The problem at this site is how to grip an acidic surface. Aspartates and glutamates are scattered among small hydrophobic patches and exposed backbone, and a binder has to repay the cost of stripping water from those polar groups. The target is a DUF7716 domain-containing protein from Bordetella, possibly just one domain of it.

Target sequence: MVQLEIGKFYPIEELISLVRAGADRDVVYSLYAHSGAESAYGGMLLFVGHTGDVEDDAEIPPEIVTRAGLAYFYNADQFQDVVDLAYNQKPDASTQEVINCLNHYAEKDDFLDLV

Starting minibinder, 94 residues: MEEYFERLEKIRKELEKGNIAKVLEDLKDLLFDILKDVKNLEEKDKSRAIDLLHRVKKKAKKKVSPEEVDDMIDILFRILDRIEEDQKEIEKEQ

The two are predicted to dock like this:
Amino acid sequence: MVQLEIGKFYPIEELISLVRAGADRDVVYSLYAHSGAESAYGGMLLFVGHTGDVEDDAEIPPEIVTRAGLAYFYNADQFQDVVDLAYNQKPDASTQEVINCLNHYAEKDDFLDLV
Amino acid sequence: MEEYFERLEKIRKELEKGNIAKVLEDLKDLLFDILKDVKNLEEKDKSRAIDLLHRVKKKAKKKVSPEEVDDMIDILFRILDRIEEDQKEIEKEQ
């Protein structure tokens, strides 16, 4: 049984593989990256954390996210959907092709056709 | 819940007038109010609203087409529908 651990860093390649295998589709989480990150890339570390909250017209991320210098990067449902759609289109897609789909969706709110 | 749907309809009418910057600001304000004020907001609904908040903030920093903004309005209508459905389920169980 393969499961994601809340509070753990994963290389993006490992996270893609775990998500493809159907890890934790029933668990609500958010993905965080170092605060300077603008796009996904090979070897990128992603933190699996609880979704933040809102107080006094300000977003309040989990304390560990703030303490570690992380910022909101990607919604878990969208990450899962993009991974599924990429491999449904092209079962032998490379990890970089999946990363390109993730970046395209984040930028365009649209899925990248691989085939 | 009705007041959030009414605010979103007004935002759509502002988009029809071409007031993109105002629409993005109003969407941000509405999302903050939903996240602050809706009681018993399901975790998944909260996650969707926070994600849309980040998308609105990102789009506000660059040029966006009216179609992109209308898509975000449609997404928020769907989030509100989900929140309303989830609120009704909570009421039934109590």

All structures and binding outcomes here come from computation, and none has been measured. The binder meets the target mainly through helices 2 and 3. Replacements are always in the binder, and each mutant is compared with the parent, meaning the best design so far.

## Mutant 1: F32Y

F32, on helix 2, packs against target V54, D57 and A58. The predicted effect of F32Y on binding is neutral. Tyrosine keeps that packing and adds a hydrogen bond to the backbone of D57, which probably just repays the cost of desolvating the hydroxyl. F32 stays.

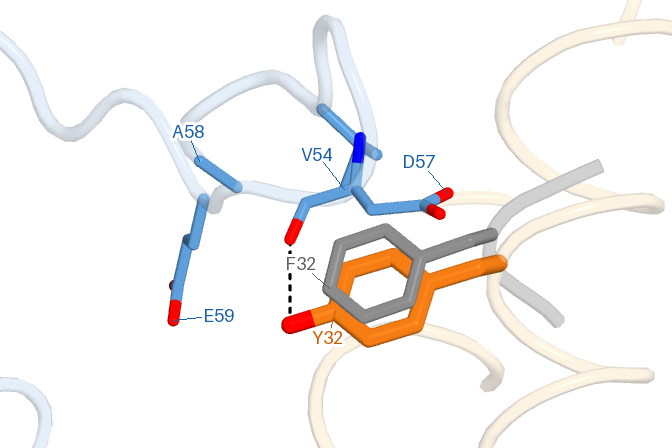
F32Y near target V54, D57, A58 and E59, with the old side chain gray, the new one orange and target residues blue. Only one of the repeated predictions is pictured each time, with dashes for its possible hydrogen bonds; the text counts only contacts that most of the models share.

## Mutant 2: I50A

I50, on helix 3, rests against target G52. Once I50A is adopted, the binder is predicted to bind more loosely. There is no reliable pose to inspect, but glycine has no side chain, so the binder may need to supply the bulk here. The parent is unchanged.

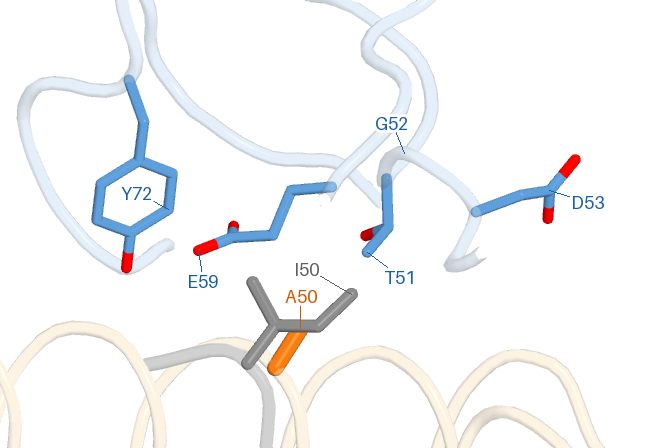
I50A with target T51, G52, D53, E59 and Y72.

## Mutant 3: K36L/K58R

K36, on helix 2, forms a salt bridge with target D57, while K58, on helix 3, grazes A106 and E107. With K36L/K58R, the binder is expected to bind about as strongly, so the pair is not kept. L36 packs against target V54, E55 and D56, R58 only brushes A106, and binder D33 no longer sits near the like-charged D57. New packing and less repulsion may offset the lost bridge, though the replacements cannot be judged separately.

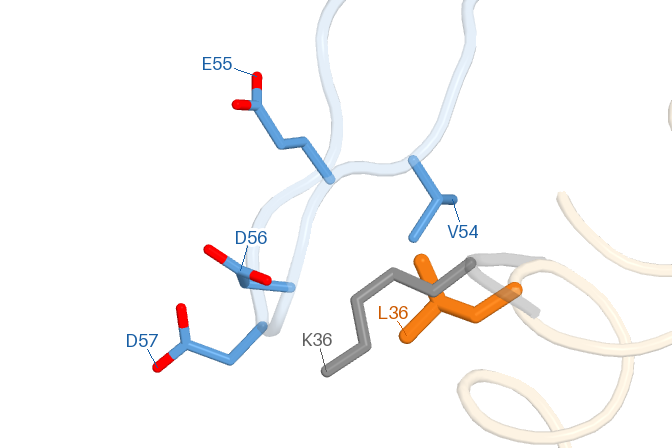
K36L beside target V54, E55, D56 and D57.

## Mutant 4: L35Q/I50Q

L35, on helix 2, lies against target V54, and I50 against G52. This mutant's predicted binding falls below the parent's. Q35 still meets V54, but Q50 only skims T51, G52 and E59. Binder L53 and K57 pick up contacts with target E59 without making up the loss. Trading hydrocarbon for polar amides plausibly weakens the packing, but either position could be responsible.

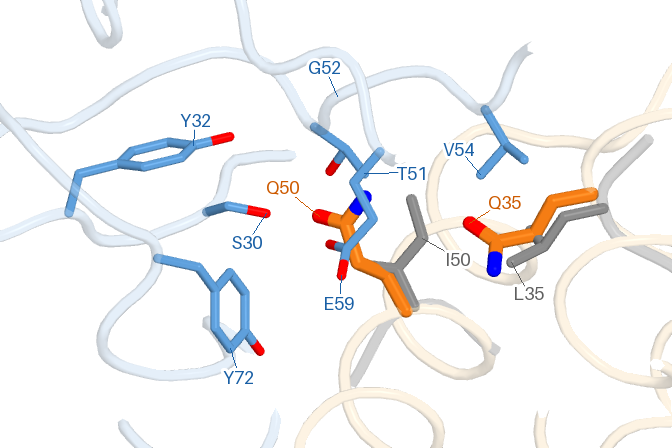
L35Q/I50Q with target residues including T51, G52, V54 and E59.

## Mutant 5: K44S/I50A

K44, on helix 3, packs against target V28 and pairs with D77, while I50 covers G52. Predicted affinity following K44S/I50A turns out far lower, and the complex cannot be modelled with confidence. The drop exceeds that of I50A alone, suggesting that serine lacks the reach and charge useful at 44.

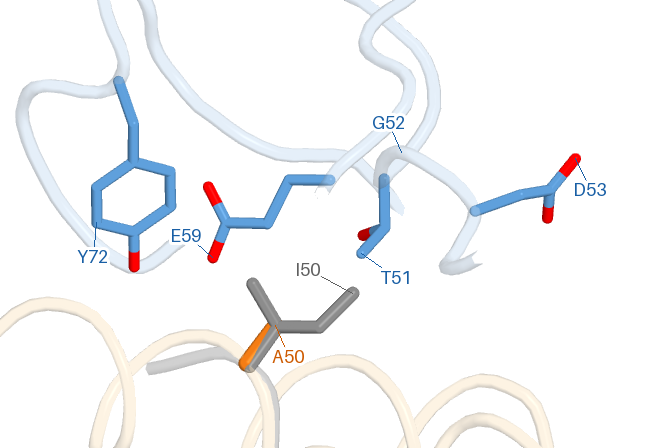
I50A near target T51, G52, D53, E59 and Y72.

## Mutant 6: S47Y

S47, on helix 3, hydrogen-bonds to target N75. The predicted effect of S47Y is strongly negative. No dependable pose emerges, so the cause is uncertain, but an aromatic ring may simply not fit where the helix runs close to the target.

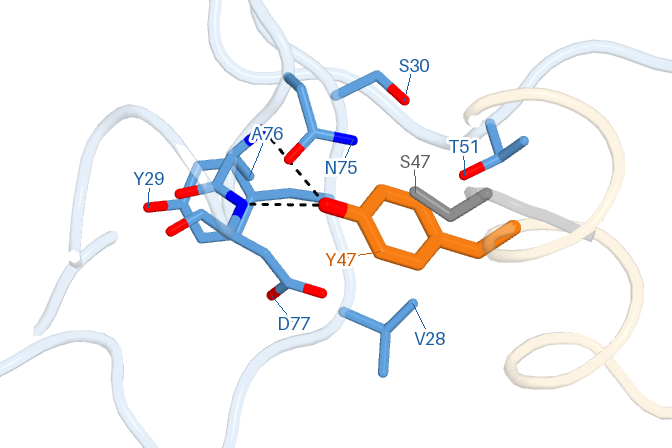
S47Y among target residues including V28, T51, N75 and D77.

## Mutant 7: I50E

I50E puts a charge where isoleucine packs against target G52. Once it is made, the binder is predicted to hold the target more loosely. E50 makes only glancing contact with T51 through V54. Binder L53 and K57 engage target E59, but K36 loses its bridge to D57. A carboxylate probably suits this spot poorly, with target D53 and E59 nearby.

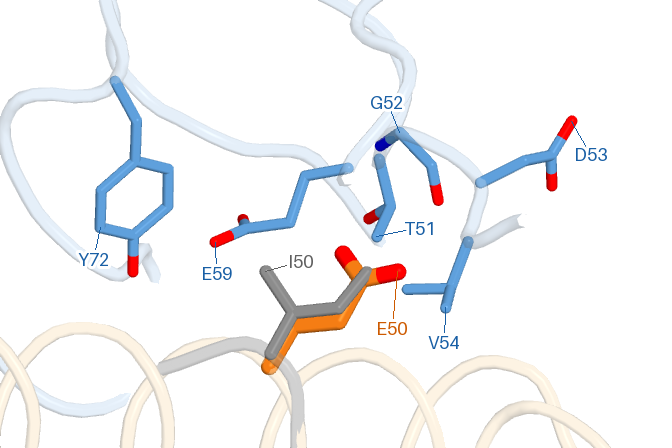
I50E with target T51 through V54, E59 and Y72.

## Mutant 8: F32K

The ring of F32 spans target V54, D57 and A58. With F32K, the binder is expected to bind less strongly. K32 packs only against D57, with no salt bridge, and the K36 bridge to D57 disappears, as does the unfavorable approach of binder D33. Since tyrosine is tolerated, ring packing seems to matter more here than complementary charge.

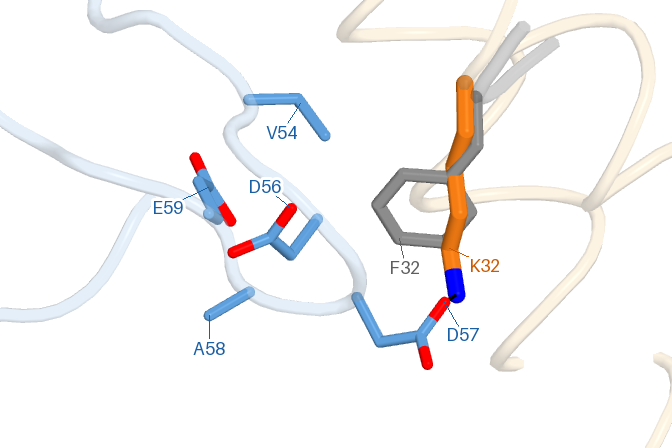
F32K beside target V54 and D56 through E59.

## Mutant 9: K57R

Binder K57, on helix 3, makes only marginal contact with target E59. The K57R mutant's predicted binding roughly matches the parent's. Arginine does form a salt bridge with E59, but an ion pair open to water often yields little net gain. The starting design remains the parent.

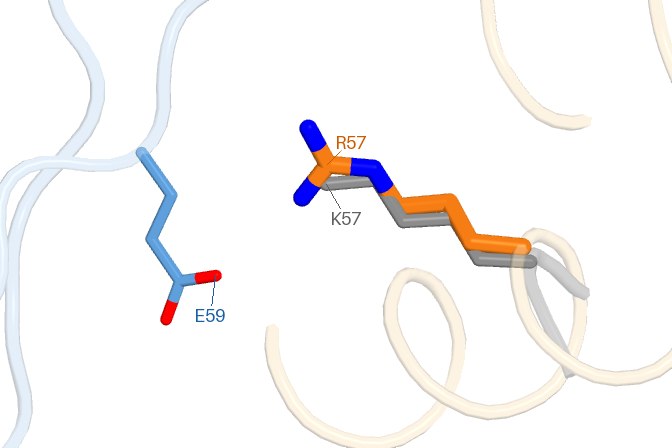
K57R and target E59.

## Mutant 10: K44R

K44 lies against target V28 and bridges to D77. Predicted affinity following K44R turns out higher. Arginine keeps both interactions, packs against D77 too, and hydrogen-bonds to the backbone of target R25. Its broad guanidinium group can probably serve more partners than lysine's amine. This mutant becomes the parent.

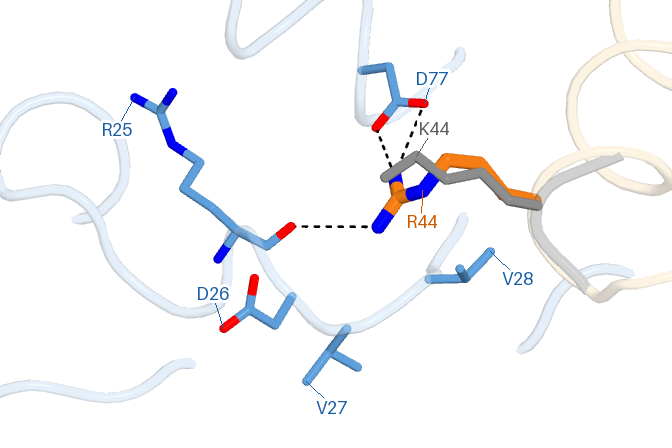
K44R with target R25 through V28 and D77.

## Mutant 11: K36Q

K36 contributes a salt bridge to target D57. The predicted effect of K36Q is positive. Glutamine packs against V54 and E55 and hydrogen-bonds to the backbone of D56 and D57, as well as to the D57 side chain. An amide that fits the loop's backbone appears to be worth more than the ion pair. The parent now carries K36Q/K44R.

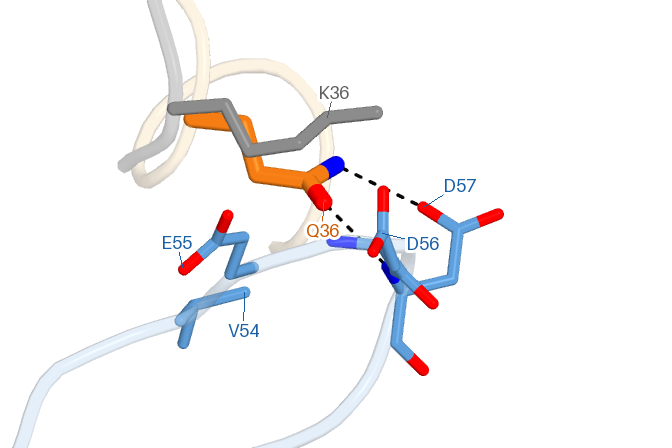
K36Q against target V54, E55, D56 and D57.

## Mutant 12: L35Y

L35 packs against target V54. Once L35Y is adopted, the binder is predicted to bind more loosely. Y35 reaches D53 and hydrogen-bonds to the V54 backbone, and binder K46 and I50 gain contacts too. However, F32 loses target D57 and A58, and Q36 loses V54. The larger ring seems to displace its neighbors, so L35 stays.

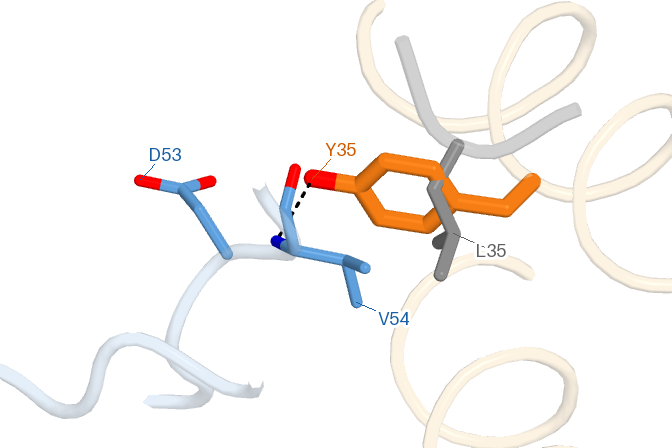
L35Y next to target D53 and V54.

## Mutant 13: I50E

In the current parent, I50 only lightly touches target T51, G52, E59 and Y72. With I50E on this background, the binder is expected to bind less strongly. E50 skims T51 through V54, and new contacts from binder K46 to target G52 and D53 do not compensate. Even loosely packed, isoleucine is probably easier to accommodate than an acid among acids.

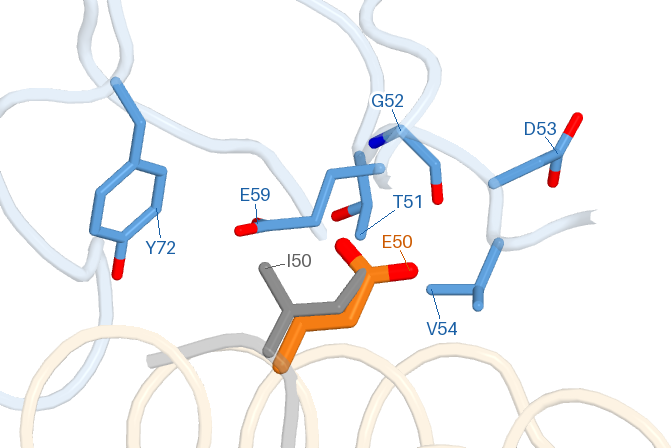
I50E near target T51, G52, D53, V54, E59 and Y72.

## Mutant 14: R44K

R44 packs against target V28 and D77 and forms a salt bridge with the latter. The R44K mutant underperforms the parent in predicted binding. Lysine retains the bridge but loses the packing, which suggests that charge alone does not account for arginine's advantage. R44 stays.

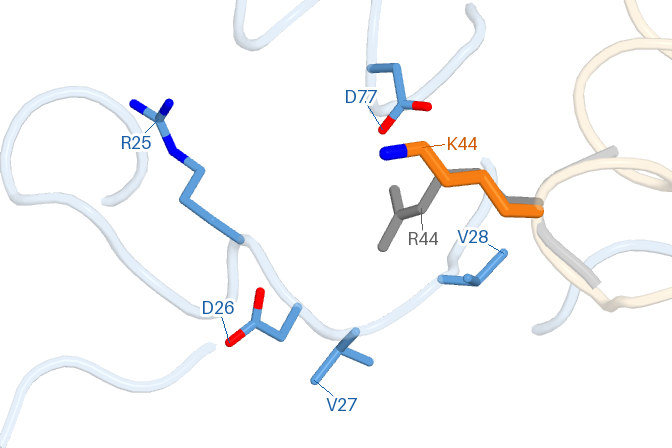
R44K with target R25, D26, V27, V28 and D77.

## Mutant 15: S47A/R48F

S47 hydrogen-bonds to target N75, and its helix 3 neighbor R48 hardly reaches N75 and D77. Predicted affinity following S47A/R48F turns out higher. A47 gives up the hydrogen bond and just brushes V28, T51 and N75, while F48 packs against N75 and D77. A small residue beside a flat ring may fit this surface better, but neither replacement is tested alone. Both join the parent.

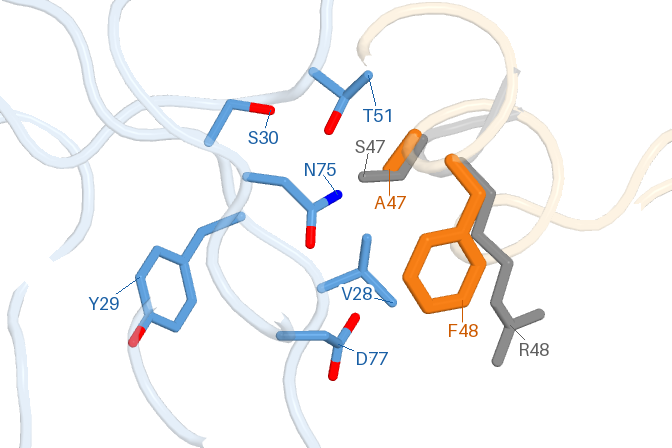
S47A/R48F among target residues including V28, T51, N75 and D77.

## Mutant 16: R44K

With F48 now nearby, R44 still packs against target V28 and D77 and pairs with D77. The predicted effect of R44K in this setting is negative, so arginine is retained. This time lysine keeps both the packing and the bridge, and the contacts do not explain the difference.

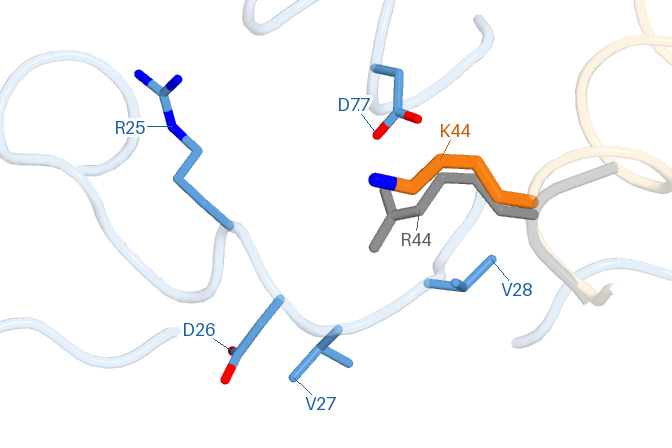
R44K beside target R25 through V28 and D77.

## Mutant 17: A47K/H54R

A47 sits lightly against target V28, T51 and N75, while H54, also on helix 3, hydrogen-bonds to E59 and packs against E59 and Y72. Once A47K/H54R is adopted, the binder is predicted to bind far more loosely.

K47 packs against target V28 and Y29 and bridges to D77, and R54 bridges to E59 while still touching Y72. But R44 loses D77, F48 loses N75, and binder D51 ends up near the like-charged D77. K47 may be competing with R44, though H54R could share the blame. The pair is dropped.

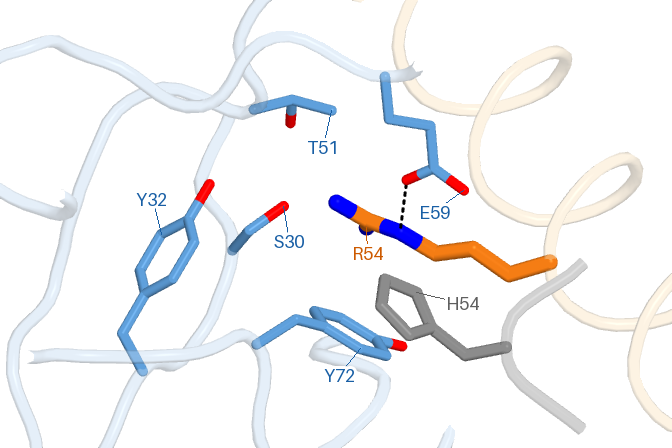
H54R with target S30, Y32, T51, E59 and Y72.

## What the target wants

The best design is mutant 15, carrying K36Q/K44R/S47A/R48F. It has a confidently modelled interface and is predicted to bind far better than the start.

Final sequence: MEEYFERLEKIRKELEKGNIAKVLEDLKDLLFDILQDVKNLEERDKAFAIDLLHRVKKKAKKKVSPEEVDDMIDILFRILDRIEEDQKEIEKEQ

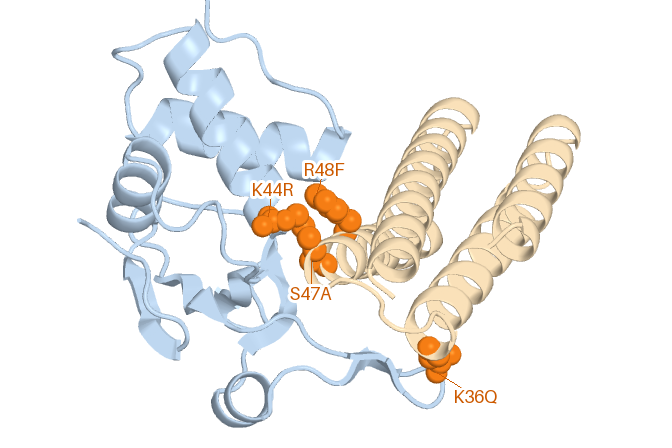
The final complex, with the target pale blue, the binder pale orange and side chains that differ from the start as orange spheres.

On helix 2, the predictions favor an aromatic ring at 32 across target V54, D57 and A58, leucine at 35 against V54, and glutamine at 36 to hydrogen-bond with the D56–D57 loop. On helix 3, they favor arginine at 44 against target V28 and D77, a small residue at 47 together with phenylalanine at 48 by N75, and isoleucine at 50 over G52.

Binder H54 meets target E59 and Y72, and binder D51 hydrogen-bonds to Y72 and Q78. Binder K46, R55, K57 and K62 pair with target D53, D109, E59 and E107, respectively. These are modelled contacts whose individual worth is largely untested.

The predictions argue against shrinking or acidifying position 50, putting bulk at 47, or placing tyrosine at 35 or lysine at 32. Acidic as this target is, an extra salt bridge does not by itself improve predicted binding. The favored side chains fit the local shape and backbone without displacing their neighbors.